Designing a minibinder against RacD2

The target is the protein RacD2, or possibly one domain of it. Its sequence is: MKTIGLIGGMSWESTLNYYRAINEGVKNALGGLHSAKIVLYSVDFEPIEKLQQAGDWDGTARILSEAAKNVESAGADFLLICTNTMHKVAPEIQGAIQIPLLHIADATAETLAGEQIKTVGLLGTSFTMEQDFYRGRLRDTHGLNVLVPNDNDRKIVHDTIYQELCLGKIRSDSKAAFLRIIGSLADQGAEAVILGCTEIGMLVNQSDTRVRLFDTTTVHAEKAVEYATGKPMP

The starting binder has 81 residues: KKYRDSYFHRSDDGQLFQLLVTFFDDGKAKIVNVRAENGEPVEILEQGEDSAIVRYKDSEYTIRYEVKSSRYLRKLEITKN

Predicted starting complex, target first:
Amino acid sequence: MKTIGLIGGMSWESTLNYYRAINEGVKNALGGLHSAKIVLYSVDFEPIEKLQQAGDWDGTARILSEAAKNVESAGADFLLICTNTMHKVAPEIQGAIQIPLLHIADATAETLAGEQIKTVGLLGTSFTMEQDFYRGRLRDTHGLNVLVPNDNDRKIVHDTIYQELCLGKIRSDSKAAFLRIIGSLADQGAEAVILGCTEIGMLVNQSDTRVRLFDTTTVHAEKAVEYATGKPMP
Amino acid sequence: KKYRDSYFHRSDDGQLFQLLVTFFDDGKAKIVNVRAENGEPVEILEQGEDSAIVRYKDSEYTIRYEVKSSRYLRKLEITKN
């Protein structure tokens, strides 16, 4: 079993989801008392969040590259970044280390290919839905047809995440809006919808819709387990 | 300034490859390391401008791609020869 390297703390709550999903995945794959071999470097989120707000991506890359070097030195065989947004600086982080970085977009693309899905909707923050590090990589590197909502609906999704879900507020009108948007993506040909932000799962889940939903954290963790154990997930 | 990216990508016969790629300021890229799913090294037989040929066990594979703005690979395909 390979040792999984994690850069977490962005947020620590999101990192708990990775830690749980990875360990549960290893136990399911190997049985008994099996658990994952993990090296976790949990950064302080405050400096990272301030650099993000300032648009200082080089500053975030310096901090995360140092974390990645520590994870590699501790014996990790490959690395995950436990947040979608920071894959924006994944090339800089990869340049600091020799072990491979399992990019969340590559994990997503492999999962969708295994389900024979070629057209997929994408919900998340504006960073996730509009920028090349995730949407562009799925489309351009992996040949997926990636649909995002129209301008008005993208703003609804983005604002709901920041103004409601990140504050722990669950509103029935926001849920109805998300379900309408998911249905609209399906009407445009989306065979599934990617939930590119963990908080969306607080608002909508698979039982609310007939449209197949993929949570990016779950997908990323499952591929890490497959790579670490050499066993496909069921 | 040079930088690296890595790609996890399956060939058309289902073999997972890990590609380590260096991007150069002139807009070119070079695949500098290839590994199989088990981490086993994969031999690079040829490195072209927009392709590479590799050997894993008794099979050859062609890796094809385009480079966008010296940032990442586009249209990444791996086919068994």

The site on the target includes a helical stretch around Q94, the adjoining loop through P100 and L102, and further helical patches at D106 to E110 and R137 to H142. All structures and outcomes here come from computed models of the complex, not from measurements. Every swap is in the binder, and each candidate is made from and compared with the reference, the best design so far.

1. What does N38Y do in a binder loop? It is predicted to be very harmful. N38 only grazes target K2, and with tyrosine the model cannot place the binder confidently. The bulky ring may not suit the loop, but so slight a contact explains little.

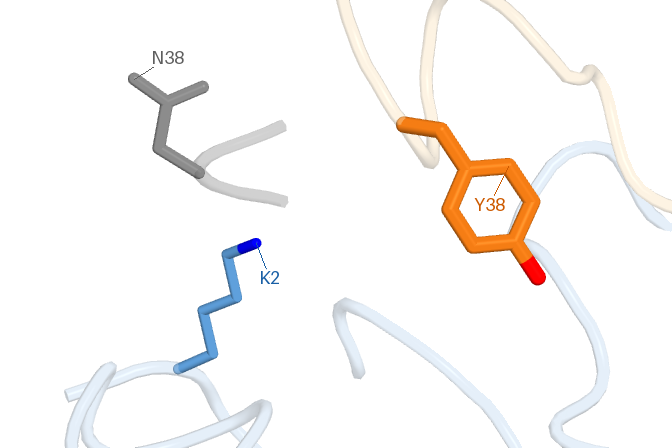
N38Y laid onto the reference pose near target K2, with the old side chain gray, the new one orange and target residues blue. The close-ups each come from a single predicted structure, whose polar contacts are dashed; a bond that most other predictions lack is treated as absent in the text.

2. How does S59N fare on strand 6? It scores level with the reference. Neither small polar residue makes steady contact with the target.

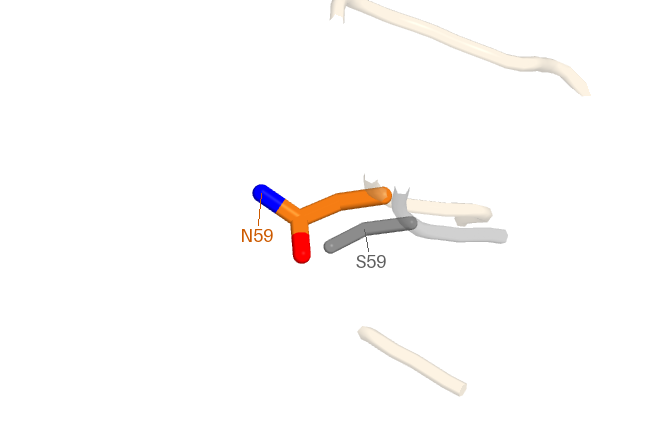
S59N, with no target residue close enough to draw.

3. What about K75L, in a loop? This candidate scores far below the reference. K75 hydrogen-bonds to target D140, backbone to backbone, and the leucine version has no reliable pose. Leucine has the same backbone groups, so lysine may help through loop shape or its charge near the acidic D140.

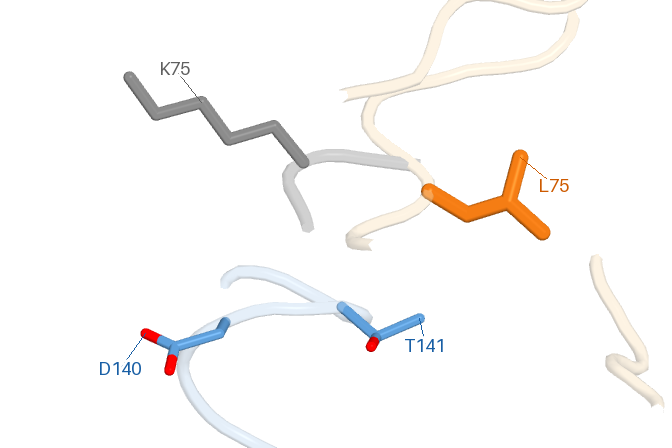
K75L laid onto the reference pose, with target D140 and T141.

4. What happens with S6D/R10A/Q18T? The set is predicted to be very harmful. In the reference, S6 hydrogen-bonds to target Q94, L101 and R137, R10 forms a salt bridge with target E110, and Q18 brushes target P100. The candidate's placement is uncertain, and no single swap can be blamed.

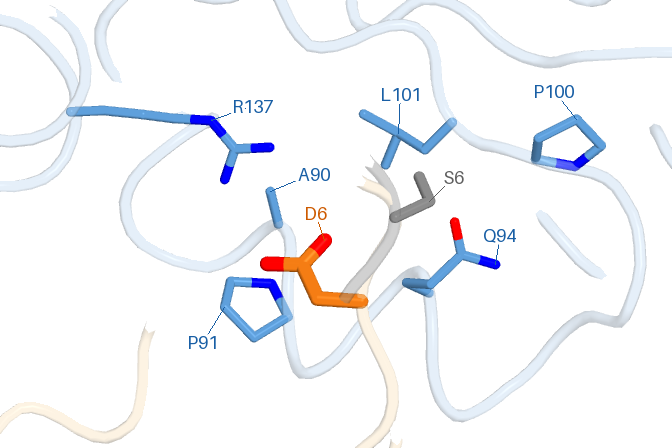
S6D laid onto the reference pose, with target residues including Q94, L101 and R137.

5. How does D5E/L73P/L76I compare? It falls far below the reference, with no dependable pose. D5 pairs with target R137, while L73 and L76 hydrogen-bond through their backbones to target T141. Proline lacks an amide hydrogen and often disrupts strands, making it a suspect, though it is not tried alone.

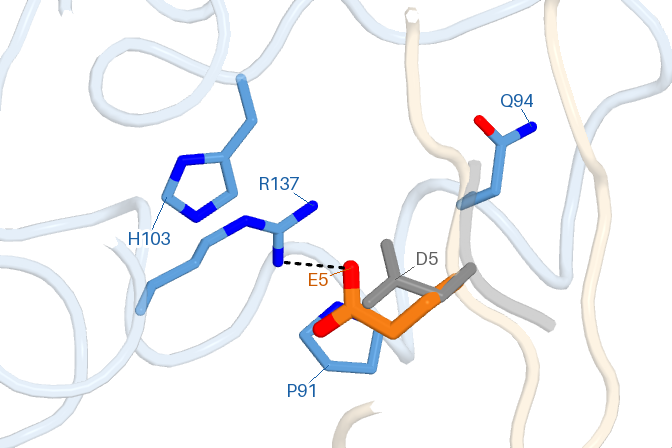
D5E, with target P91, Q94, H103 and R137.

6. What follows from F8M on strand 1? It is predicted to be harmless. F8 packs against target P100, L102 and Y227, whereas methionine lies against target L102, D106, E110 and K223. The backbone bond to D106 survives, though binder R10 stops packing against E110. A flexible hydrophobic side chain apparently serves as well as the ring, but without a gain F8 stays.

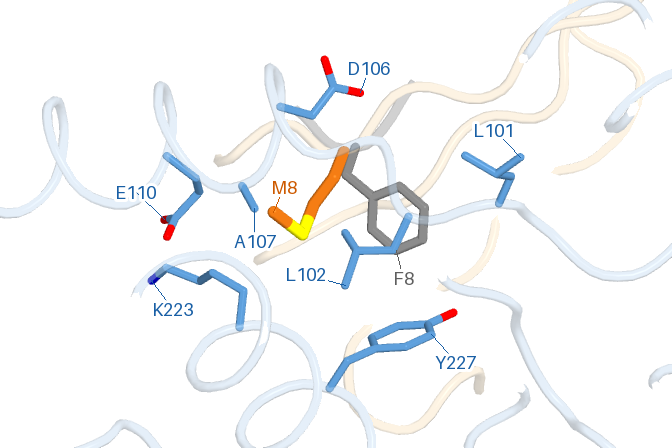
F8M, with target residues including L102, D106, E110, K223 and Y227.

7. What does R10A do by itself? It scores far below the reference, and the pose becomes uncertain. Alanine has neither the reach nor the positive charge with which arginine engages target E110, so that pairing probably anchors the strand. This swap could be enough to explain candidate 4.

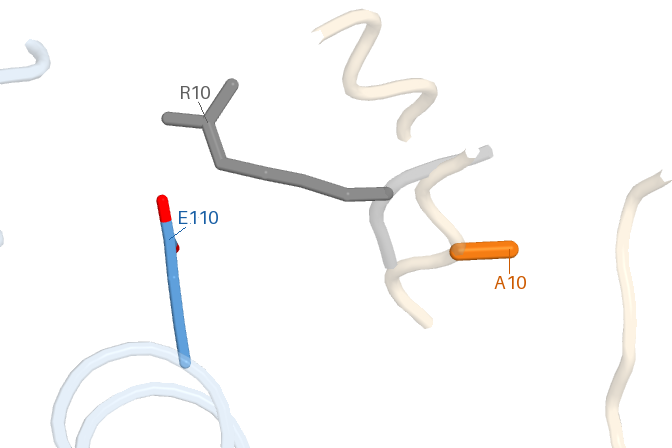
R10A laid onto the reference pose, with target E110.

8. Where does R4V/L20Y/L76F land? Far below the reference, with no trustworthy placement. R4 rests on target Q94 and G95 and hydrogen-bonds to target Q98, a bond valine's side chain cannot make. L20 and L76 lie against target Q94 and T141, where rings might crowd. These effects cannot be separated.

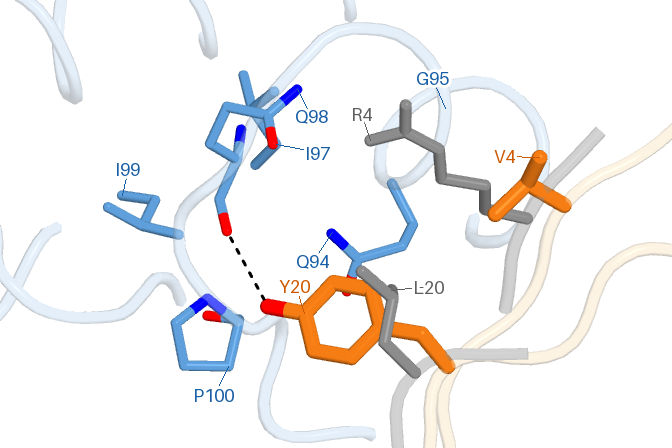
R4V and L20Y, with target residues including Q94, G95 and Q98.

9. And Y7E/E37P/K75Q? The prediction is again very harmful, with no settled pose. Y7 covers target R137 and T141, E37 grazes target Y227, and K75 bonds to target D140. Losing the ring, stiffening a loop or removing lysine could each contribute.

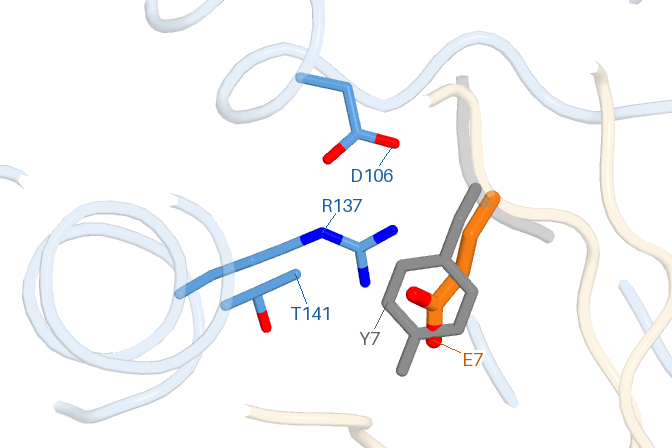
Y7E laid onto the reference pose, with target D106, R137 and T141.

10. What does H9F do on strand 1? It is predicted to be helpful and becomes the reference. H9 hydrogen-bonds to target H142, while phenylalanine packs against it. This suggests that a nonpolar ring suits the spot better than a polar partner.

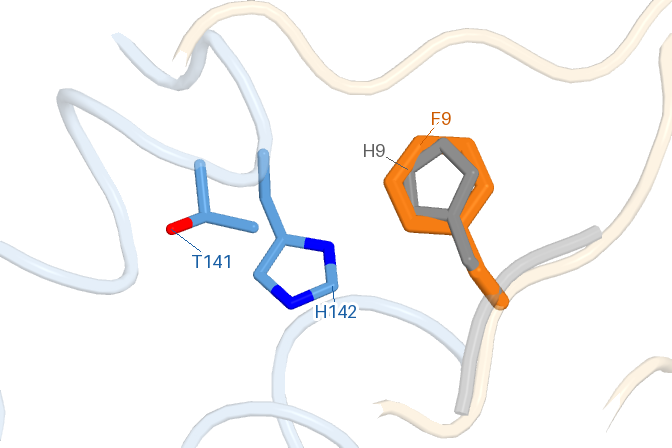
H9F, with target T141 and H142.

11. How does L73F fare on strand 8? It scores below the reference. L73's backbone bond to target T141 gives way to light contact, and binder Y72 loses its hydrogen bond to target D140. New contacts with target P91 and D132 do not compensate. The larger ring may shift this edge of the binder.

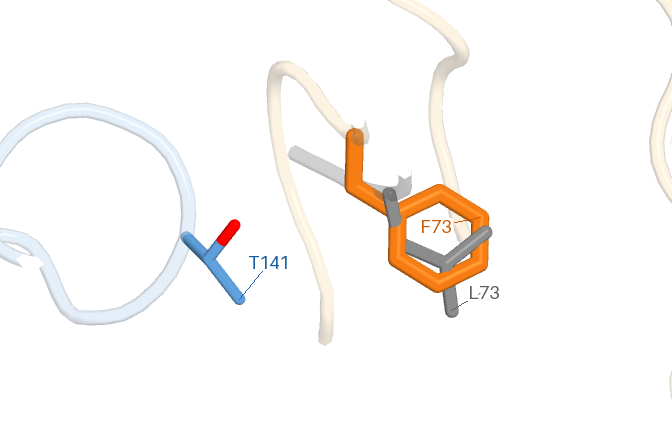
L73F, with target T141.

12. What comes of D5E/R35A/L76M? The candidate scores far below the reference and cannot be placed with confidence. It lengthens the acid facing target R137, trims an arginine that brushes target D77 and P100, and replaces the leucine on target T141. Candidate 5 also changes positions 5 and 76, but neither is isolated.

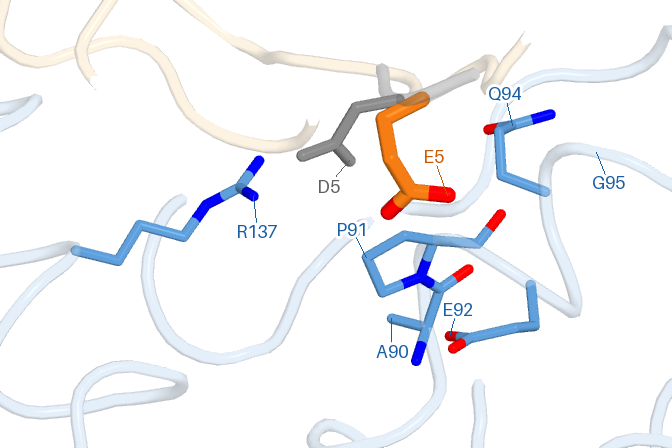
D5E laid onto the reference pose, with target residues including P91, Q94 and R137.

13. What about D5N/Q18I/R74K? It scores far above the reference and replaces it, keeping H9F. N5 hydrogen-bonds to target R137 in place of the salt bridge. I18 packs against target P100, which glutamine only brushed, and K74 rests on target D140 as arginine did. Binder K68 gains a salt bridge to target D132, while binder S6 and Y72 lose hydrogen bonds to target L101 and D140. Hydrophobic contact with the proline plausibly helps, but the credit belongs to the set.

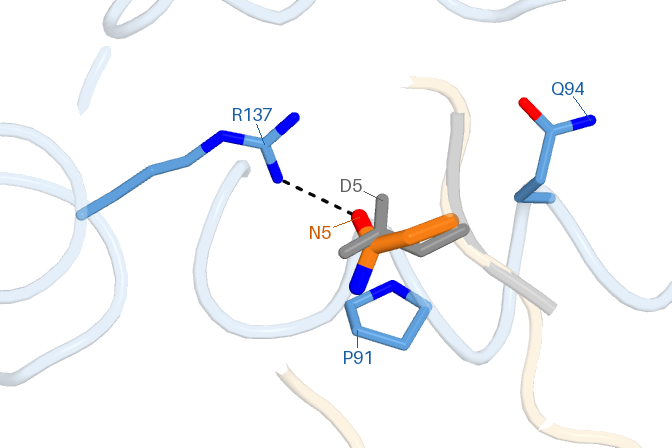
D5N, with target P91, Q94 and R137.

14. How does K30E/E37D/K75M compare? It is predicted to be harmful. Position 30 stays off the interface, and D37 gains a backbone bond to target K2. However, M75 loses the backbone bond to target D140, and binder R4 and L73 lose their bonds to target Q98 and T141. These losses seem to outweigh binder Y72's new packing on target D132 and F133.

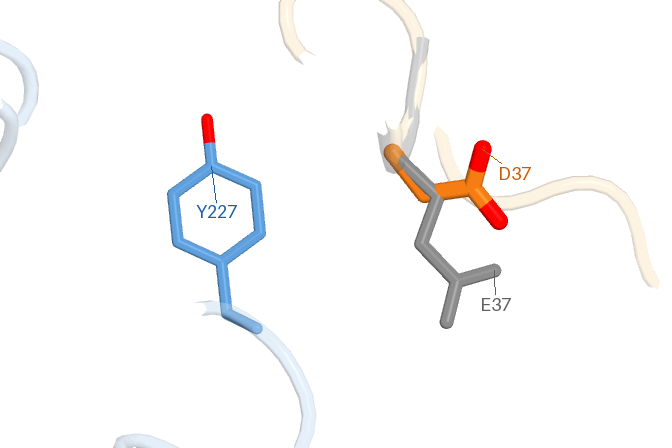
E37D, with target Y227.

15. Does Y65F, in a loop, change anything? It is predicted to be harmless, and the reference stands. With or without its hydroxyl, the ring has no steady target contact.

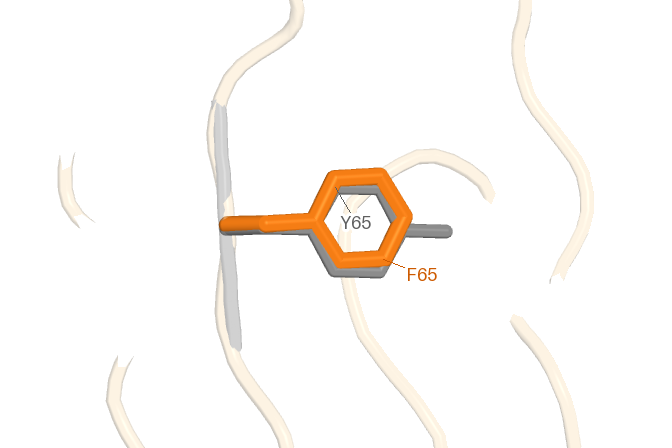
Y65F, with no target residue close enough to draw.

16. What does K75M do alone? It scores below the reference. The backbone bond to target D140 fades to a light touch, binder K68 loses its salt bridge to target D132, and binder K74 trades packing on D140 for a backbone bond to target T141. As with leucine, removing lysine seems to unsettle this region, which may account for candidate 14.

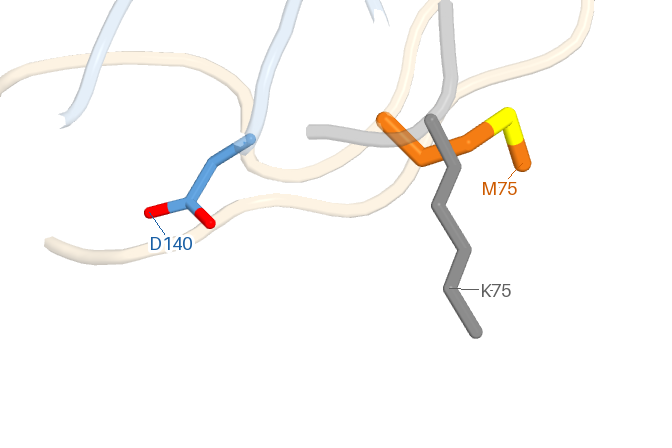
K75M, with target D140.

17. What happens with L16T/E37D/K75M? The set is predicted to be very harmful. Positions 16 and 37 keep their faint contacts, while M75 again loses the bond to target D140. Binder S6 gains packing on target L101, but binder R10 comes close to the like charge of target K223. That repulsion might deepen the loss, though the contacts do not tie it to one swap.

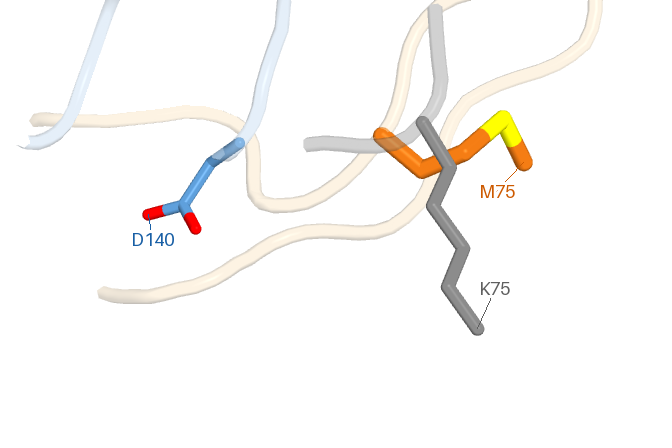
K75M, with target D140.

18. How does E49K fare in a loop? It scores about the same as the reference. The charge reverses, but neither residue has a steady partner on the target.

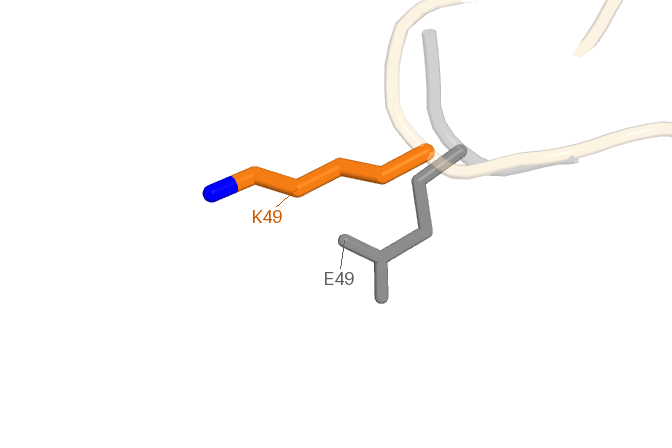
E49K, with no target residue close enough to draw.

The best design is candidate 13, which carries D5N/H9F/Q18I/R74K, scores far above the start and has a confidently predicted interface: KKYRNSYFFRSDDGQLFILLVTFFDDGKAKIVNVRAENGEPVEILEQGEDSAIVRYKDSEYTIRYEVKSSRYLKKLEITKN

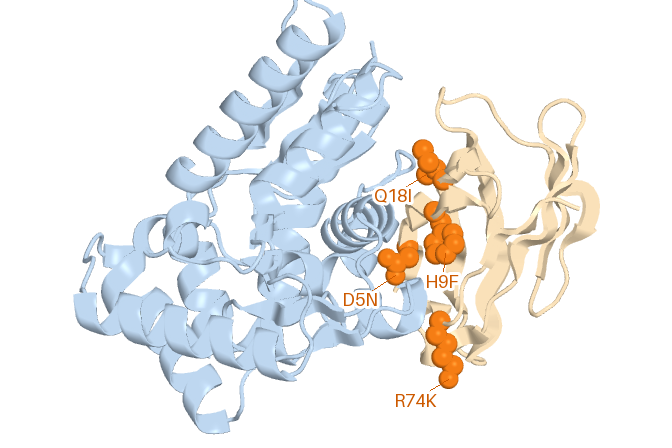
The final complex, with the target pale blue, the binder pale orange and the changed side chains as orange spheres.

The predictions favor a binder whose first strand carries much of the interface. The clearest evidence is for a long, positive R10 against target E110, a nonpolar ring at position 9 against target H142, and phenylalanine or methionine at position 8 against target L102. The best model also sets binder R4 and S6 at target Q94, and binder Y7 over target R137 and T141, though none is tested alone. Neutral N5 at target R137, hydrophobic I18 on target P100 and K74 on target D140 are favored as a group.

A second grip comes from binder residues 73 to 76, with backbone bonds to target D140 and T141. Here the predictions favor leucine at 73 and lysine at 75, so even backbone contacts appear to depend on the side chain. They argue against phenylalanine at 73, leucine or methionine at 75, alanine at 10 and tyrosine at 38. The swaps tried at 49, 59 and 65, away from the target, make little predicted difference.